Researcher: The target is the zinc chelation protein SecC from Alteromonas, or possibly one domain of it: MTCYCGSKRTFAECCGPVIQCDTAKSPEQLMRSRYSAYCVEDYDYILNTYAHSPRASLSVLQLRESAANTQWLGLRIVATRDHLVTFAAYFKETNTLKCLQETSLFVIENNKWRYLRGDIAHLGTAKLSRNDSCFCGSGNKFKKCCLAKI

The starting design is a minibinder of 93 residues: ERKIRKFLNEMPLYDEIYDEDGNVKYIIQVLPYREEDDEDDGEYKYLLYILKEEDGNSSLVADLDPKFDTTDPEEVMANVKKIADEIIKKVEQ

The predicted pose of the binder on its target:
């Protein structure tokens, strides 16, 4: 089974150990692990990997409720630079294909990568054409791959 | 209310400021962006992050939205460095 984060590695080789041991070595690895944690509904990991400041105003219940009607479909890492990751996360909500596009800022707290905040570029109906490469990382066109699953 | 920012390229402009020992002390990251309701007024918007690195920690010491009348990366970074120098001076007090 390929990892939820779209890296083409298995979950056990990619995000599984990172989630279990809180061992992300880069902003990208943390982003991928947090996405995978949403997919497996590990909201404790999501909460614990926020930077201290934003974490103080959050709870596992809030995180679970915010994702309650979301079916995560795939992640594309668009760009990484130092402390920043730009991504597109695709999800289904009420039979609509939606996309979150965000540039996320990560910081180091006590030698561990933490998510500080995101700047949202898009949140709403996905702007993905039938002939685009699929967000699952298969290399197939969207129309021949995940389009059938929505 | 948070405005949606459409970043104009996939890679930020970036620079590092080093301490006396050659370790990275500050990181400057600059992203050009547009908002959906922007006017064409000859000024360009940037997101400026400045991070301080120390002892296995990093912290955000600037989160600013400057405007400059240029898109030339060298001119943008020259303007940003003036802002960064003032911020770093205050941080170092």
């Amino acid at each position: 089974m390929t990892c939820y984060c779209g890296s083409k590695r298995t979950f056990a080789e990619c995000c599984g150990p990172v989630i279990q041991c809180d061992t992300a070595k880069s902003p990208e690895q943390l982003m991928r692990s947090r996405y995978s944690a949403y997919c497996v509904e590990d909201y404790d990991y999501i909460l614990n990997t926020y930077a201290h400041s934003p974490r103080a105003s959050l709870s596992v219940l809030q995180l679970r409720e915010s994702a309650a009607n979301t079916q995560w479909l795939g992640l594309r890492i668009v760009a990484t630079r130092d402390h920043l990751v730009t991504f597109a996360a695709y999800f289904k909500e009420t039979n609509t294909l939606k996309c979150l596009q965000e540039t996320s800022l990560f910081v180091i707290e006590n030698n561990k990568w933490r998510y500080l905040r995101g700047d949202i570029a898009h949140l709403g109906t996905a702007k993905l054409s039938r002939n685009d490469s699929c967000f699952c990382g298969s290399g197939n066109k969207f129309k021949k791959c995940c389009l059938a699953k929505i | 209310e948070r405005k949606i920012r459409k970043f104009l390229n996939e890679m930020p402009l970036y620079d590092e400021i080093y301490d006396e020992d050659g370790n990275v002390k500050y990181i400057i990251q600059v992203l050009p962006y547009r908002e959906e309701d922007d006017e064409d007024d000859g000024e360009y918007k940037y997101l400026l992050y400045i991070l301080k690195e120390e002892d296995g920690n990093s912290s955000l010491v600037a989160d600013l939205d400057p405007k400059f009348d240029t898109t030339d990366p060298e001119e943008v970074m020259a303007n940003v460095k003036k802002i960064a120098d003032e911020i770093i001076k205050k941080v170092e007090q």

How does it sit on the target?

Modeller: All structures and binding outcomes here come from computation, and none from measurement. The binder lays its strands across a mostly stranded face of the target, with backbone hydrogen bonds from binder R5 to target I120 and from binder S58 to target I108. Binder Y49 and L60 cover a hydrophobic patch made of target L84, L105 and L116, while binder L51 rests against target H83. Binder M11, P12, Y14, I27 and Q29 gather around target R81 and D82. Salt bridges join binder R5 to target D119 and binder D63 to target R117.

Researcher: Each step makes replacements in the best binder so far, the parent. Is the variant with E10Y and Q29E predicted to be the better binder here?

Modeller: Yes, predicted better, and both replacements carry forward. Loop residue E10 has no stable partner, whereas Y10 lies against target V78 and T86 and hydrogen bonds to Q101. In strand 3, E29 gives up the glutamine's hydrogen bond to the target R81 backbone and brings a like charge near target D82. The tyrosine looks the likelier source of the gain, but the two are not separated.

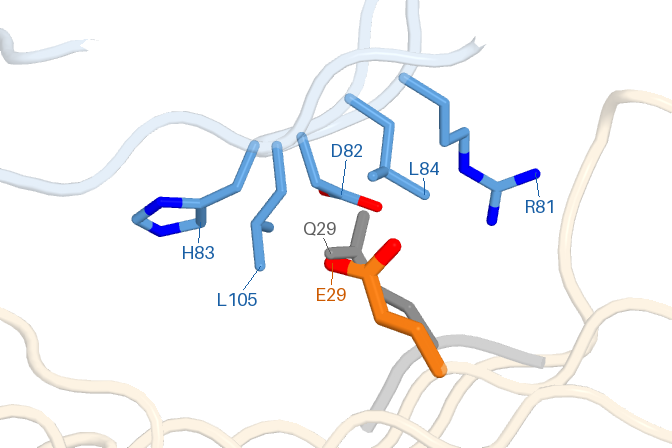
Q29E beside target R81, D82, H83 and L84, with the old side chain gray, the new one orange and target residues blue. Dashes in these pictures mark polar contacts in a single prediction; only those that persist from model to model count as bonds in the text.

Researcher: Tell me whether the L31V variant gains or loses affinity.

Modeller: It is predicted to lose a great deal. In strand 3, L31 grazes target L84 and T103, and the shorter valine only brushes L84. Binder R2, I4 and Y10 each lose a contact too, suggesting that the leucine helps seat the wider interface.

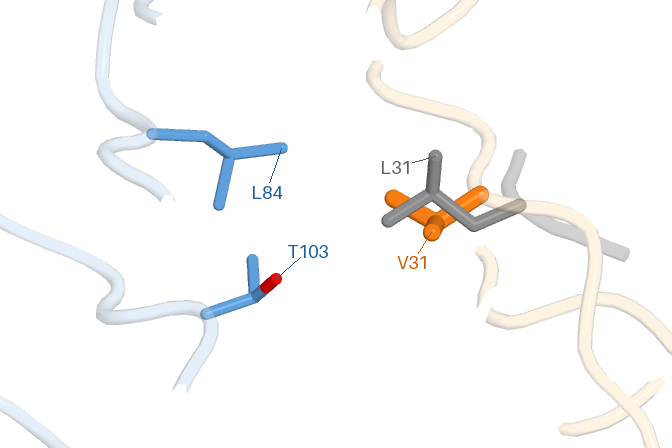
L31V with target L84 and T103.

Researcher: What verdict would you give E29S with L51G?

Modeller: Very unfavourable; predicted binding falls sharply. In the parent, E29 touches target D82 and L84, and L51 in strand 4 covers target H83 and L105. The variant cannot be placed reliably, so its contacts are unknown. Glycine removes a hydrophobic side chain and may loosen the strand, though the serine could share the blame.

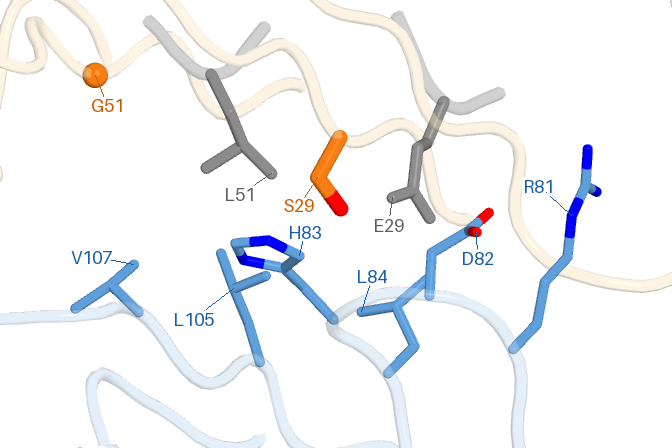
E29S and L51G with target D82, H83, L84 and L105.

Researcher: Assuming the E53K variant were built, would it beat the parent?

Modeller: Most likely, yes, by the prediction, so K53 joins the parent. This strand 4 position loses its hydrogen bond to target H83, and the lysine finds no lasting partner. Meanwhile binder S58 settles against H83 and binder N57 against target I108. The benefit may be indirect, through the neighbouring strand or by easing the binder's excess negative charge.

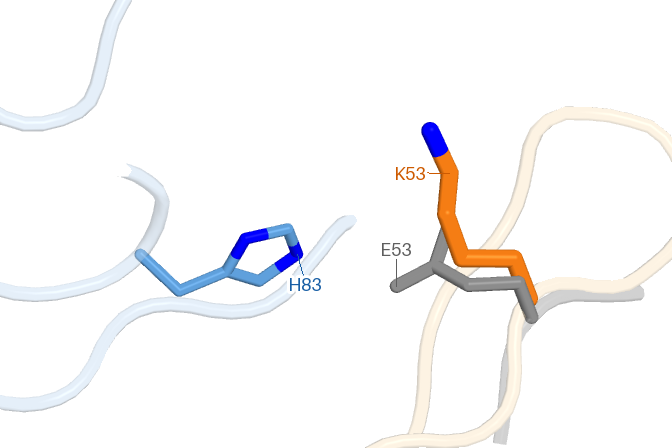
E53K with target H83.

Researcher: Is the variant with I4F and L51S predicted to bind better?

Modeller: No, predicted far worse. The parent's loop residue I4 lies on target I120 and A121, and its L51 on target H83 and L105. No dependable arrangement emerges for the variant. Serine would cover that patch poorly, but the bulkier phenylalanine may also be at fault.

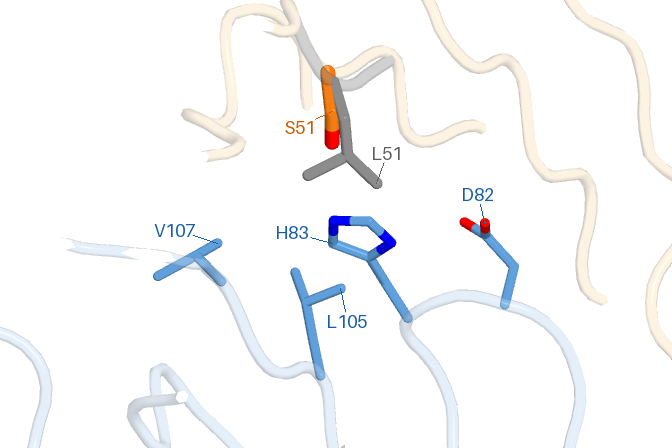
L51S, with the variant laid onto the parent's pose, near target H83, L105 and V107.

Researcher: Does G56Q gain or lose affinity?

Modeller: It loses heavily in the prediction. Loop residue G56 only skims target I108 and N111. Glutamine contacts N111 and forms a backbone hydrogen bond with it, but the binder shifts: Y10 leaves target V78, and M11 and P12 lose contacts with target R81. Glycine's backbone freedom may let both regions fit at once.

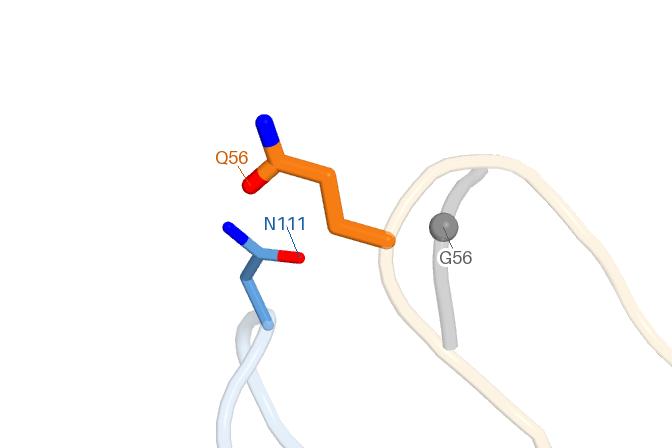
G56Q with target N111.

Researcher: What is your verdict on L31I?

Modeller: Unfavourable; predicted binding goes down. Isoleucine trades the leucine's light touch on target L84 and T103 for firmer contact with L84. However, binder Y10 loses target V78 and its bond to Q101, and binder M11 loses target R81. Like valine, isoleucine branches next to the backbone, a shape that may fit poorly here.

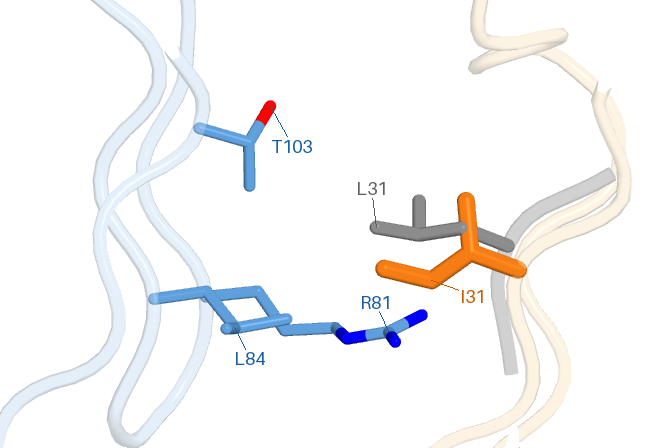
L31I with target R81, L84 and T103.

Researcher: If a variant with M11E and L51W were built, would it beat the parent?

Modeller: Probably not; it is predicted to fall far short. In the loop, E11 turns methionine's packing against target R81 into a salt bridge, and W51 reaches target V107 as well as H83 and L105. Yet binder I4, F7 and E29 each lose a contact. The large ring may disturb the overall fit, although its effect is not isolated.

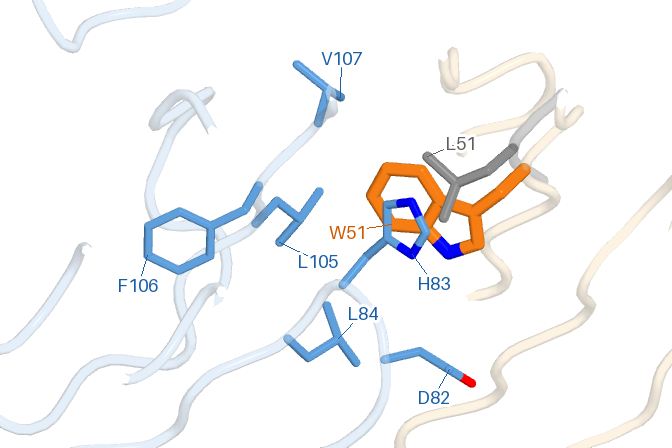
L51W with target H83, L105 and V107.

Researcher: Is the variant with Y14W and E29H predicted to be the better binder?

Modeller: No, predicted comparable, so the parent stays. In strand 2, W14 still lies against target R81 and D82 but lacks the tyrosine's hydrogen bond to D82. H29 supplies one and removes the like charge, while losing the bond to the target H83 backbone. These changes may roughly cancel.

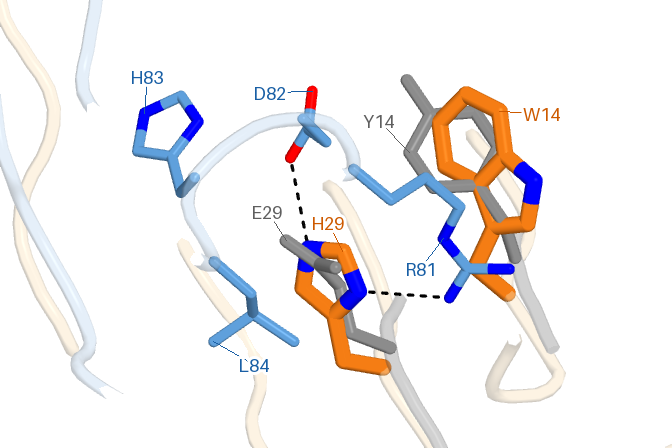
Y14W and E29H with target R81, D82, H83 and L84.

Researcher: Tell me whether L31R gains or loses affinity.

Modeller: It loses much of its predicted affinity. Where leucine lightly meets target L84 and T103, arginine hydrogen bonds to T103. But binder F7 loses its own contact with T103, and binder Y10 its bond to target Q101. A long, charged side chain seems to crowd this spot.

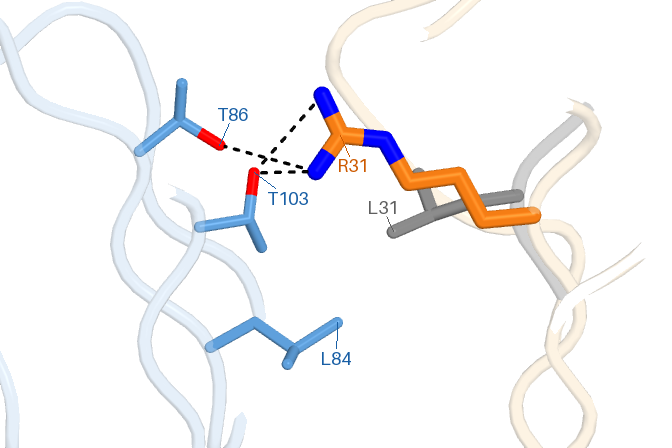
L31R with target L84, T86 and T103.

Researcher: What verdict would you give Y49W with L60A?

Modeller: Strongly unfavourable; computed binding drops steeply. In the parent, Y49 in strand 4 covers target L84 and L105 and hydrogen bonds to D119, while L60 in strand 5 covers target L105 and L116. The variant has no trustworthy placement. Tryptophan lacks the hydroxyl and alanine has little reach, so either could spoil this patch.

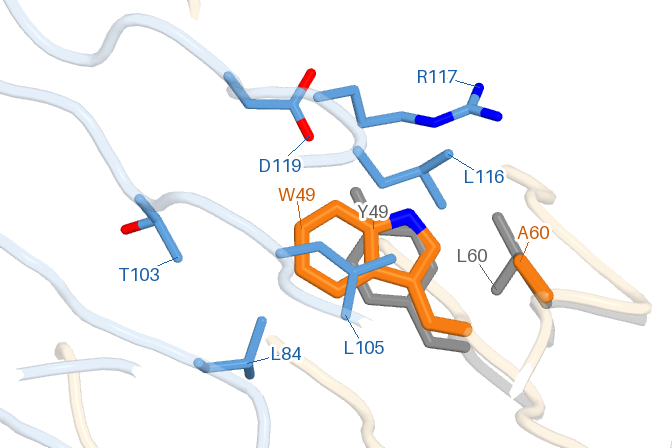
Y49W and L60A with target L84, L105, L116 and D119.

Researcher: Would Y14M, if built, beat the parent?

Modeller: Probably not; they are predicted to be about even, and the parent stays. Methionine keeps the packing against target R81 and D82 without the hydrogen bond to D82, and binder P12 loses its backbone bond to R81. Covering this surface appears to matter more than having a hydroxyl or a ring.

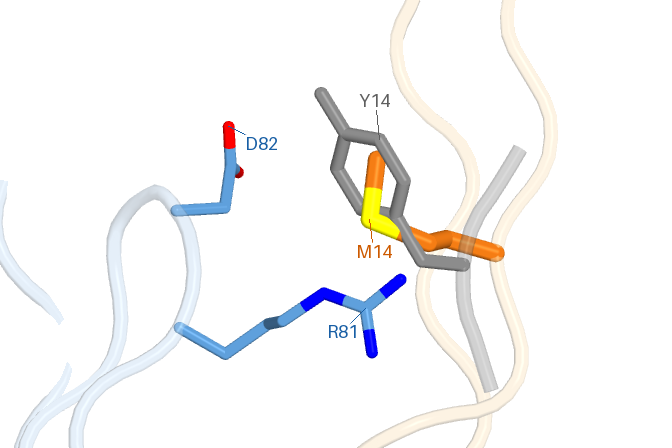
Y14M with target R81 and D82.

Researcher: Is the variant with I27M and L51M predicted to bind better?

Modeller: No, predicted much worse. Position 27 in strand 3 moves from target D82 to H83, while position 51 leaves H83 for target V107 and keeps L105. Binder R2, Y10 and M11 also lose contacts. Hydrophobicity alone seems insufficient without the shape, though neither methionine can be singled out.

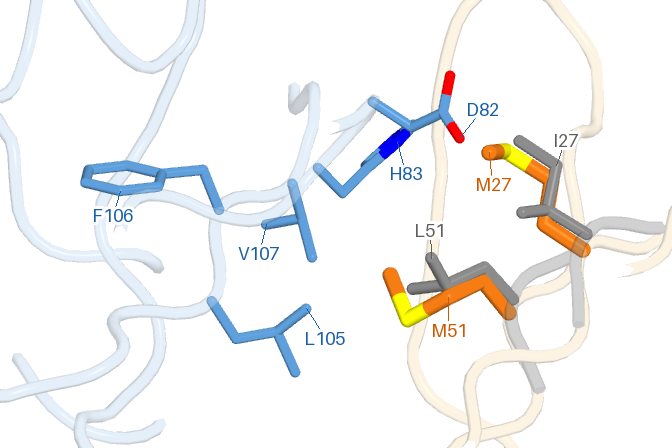
I27M and L51M with target D82, H83, L105 and V107.

Researcher: Does P12V with Y14F gain or lose affinity?

Modeller: It loses affinity, as modelled. In the loop, V12 keeps the proline's backbone hydrogen bond to target R81 but no longer reaches target L84. F14 keeps its packing and drops the bond to target D82. Since methionine does without that bond, I suspect the loss of the rigid proline, but that is an inference.

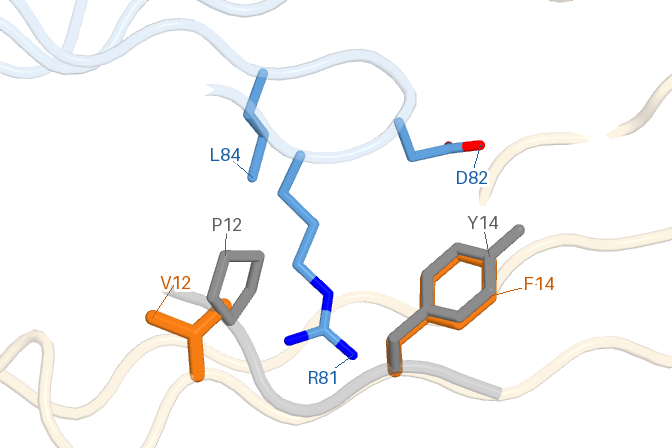
P12V and Y14F with target R81, D82 and L84.

Researcher: What is your verdict on E29A with L47V?

Modeller: Unfavourable; predicted binding goes down a long way. Alanine gives up the glutamate's contacts with target D82 and the H83 backbone, and hardly reaches L84. In strand 4, leucine and valine alike only graze target D119. Binder Y10 also leaves target V78 and T86. Removing the like charge at 29 evidently does not offset what this pair costs.

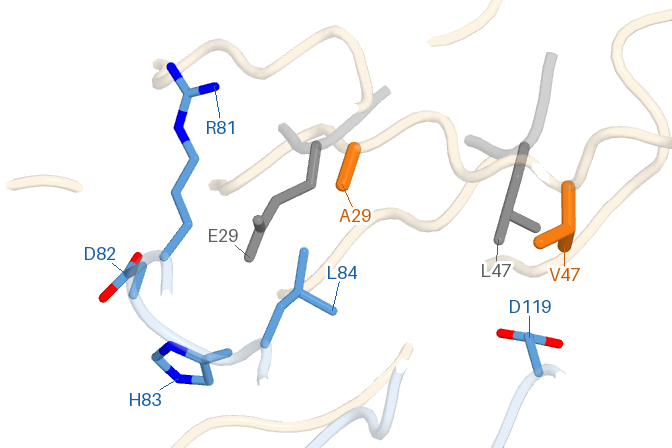
E29A and L47V with target D82, H83, L84 and D119.

Researcher: Assuming a variant with P32I and E43K were built, would it beat the parent?

Modeller: Most likely, yes; it is predicted to bind better, and both replacements carry forward. Neither position 32 in strand 3 nor position 43 in a loop holds a target contact, before or after. Elsewhere, binder L31, L47 and Y49 gain packing against target T103, D119 and R117 respectively, while binder F7 and E29 each lose a contact. Replacing proline may regularise the strand, and lysine may temper an acidic stretch of the binder, but the contacts do not settle the cause.

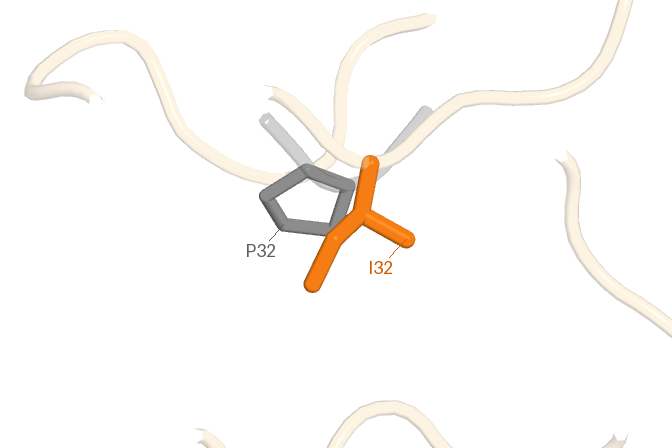
P32I, with no target residue close enough to be drawn.

Researcher: Is the L47K variant predicted to be the better binder here?

Modeller: No, predicted far worse. L47 now rests against target D119. Lysine might be expected to pair with that aspartate, yet it scarcely touches it, and binder R2 and I4 lose their hold on target I120. Leucine's packing seems more useful here than an opposite charge that forms no salt bridge.

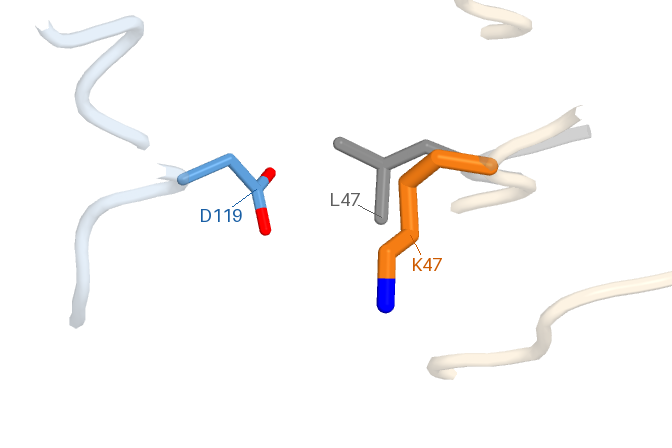
L47K with target D119.

Researcher: Tell me whether R2M gains or loses affinity.

Modeller: It is predicted to lose a lot. In the opening loop, R2 leans on target I120, whereas methionine has no consistent contact. Binder E29 gains a salt bridge with target R81 but loses its bond to the H83 backbone, and binder M11 and P12 lose packing. These contacts do not fully explain so large a drop.

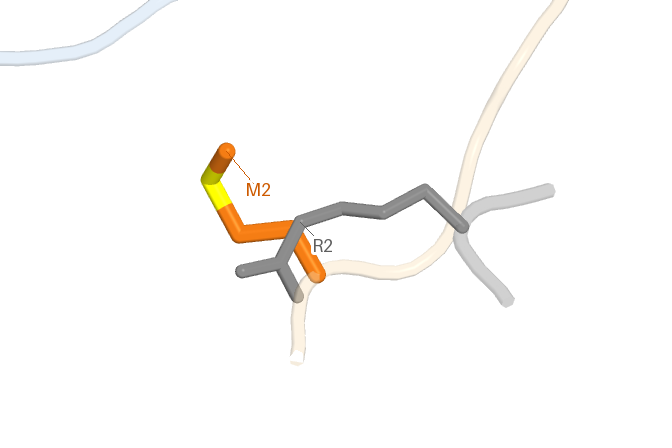
R2M, with the old binder laid onto the new pose and no target residue close enough to be drawn.

Researcher: Which design is best overall?

Modeller: The one carrying E10Y, Q29E, P32I, E43K and E53K. It is predicted to bind far better than the start, and its interface is modelled with confidence. Its sequence is: ERKIRKFLNYMPLYDEIYDEDGNVKYIIEVLIYREEDDEDDGKYKYLLYILKKEDGNSSLVADLDPKFDTTDPEEVMANVKKIADEIIKKVEQ

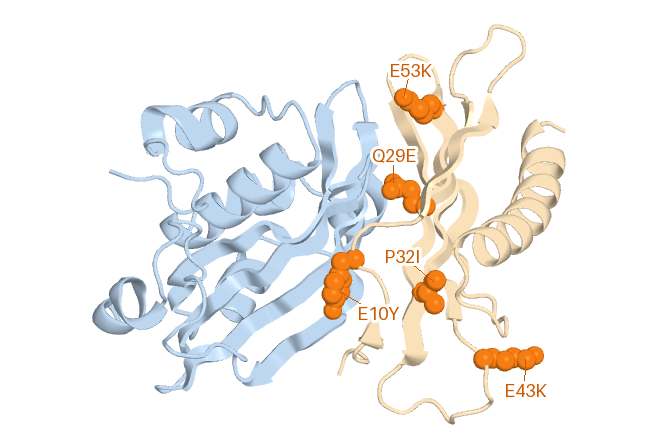
The whole final complex, with the target pale blue, the binder pale orange and side chains that differ from the start as orange spheres.

Researcher: What does this target want from a binder?

Modeller: The predictions favour backbone pairing through binder R5 and S58, with closely fitted hydrophobic side chains between them: Y49, L51 and L60 over target H83, L84, L105 and L116. That core is only altered in paired replacements, so individual shares are uncertain. They also favour leucine at binder 31 and 47, glycine at 56 and arginine at 2, each supported by single replacements.

Around the core, the best design has Y10 on target V78, T86 and Q101, P12 on target R81 and L84, and salt bridges from R5 and D63 to target D119 and R117. Binder position 14 accepts other large side chains, and 29 accepts histidine alongside W14. Residues without direct contacts count too, as K53 and the pair I32 and K43 show.

The predictions argue against valine, isoleucine or arginine at 31, lysine at 47, and combinations that shrink 29 or reshape the core. Above all, they disfavour a new local hydrogen bond or salt bridge that comes at the cost of contacts across the rest of the interface.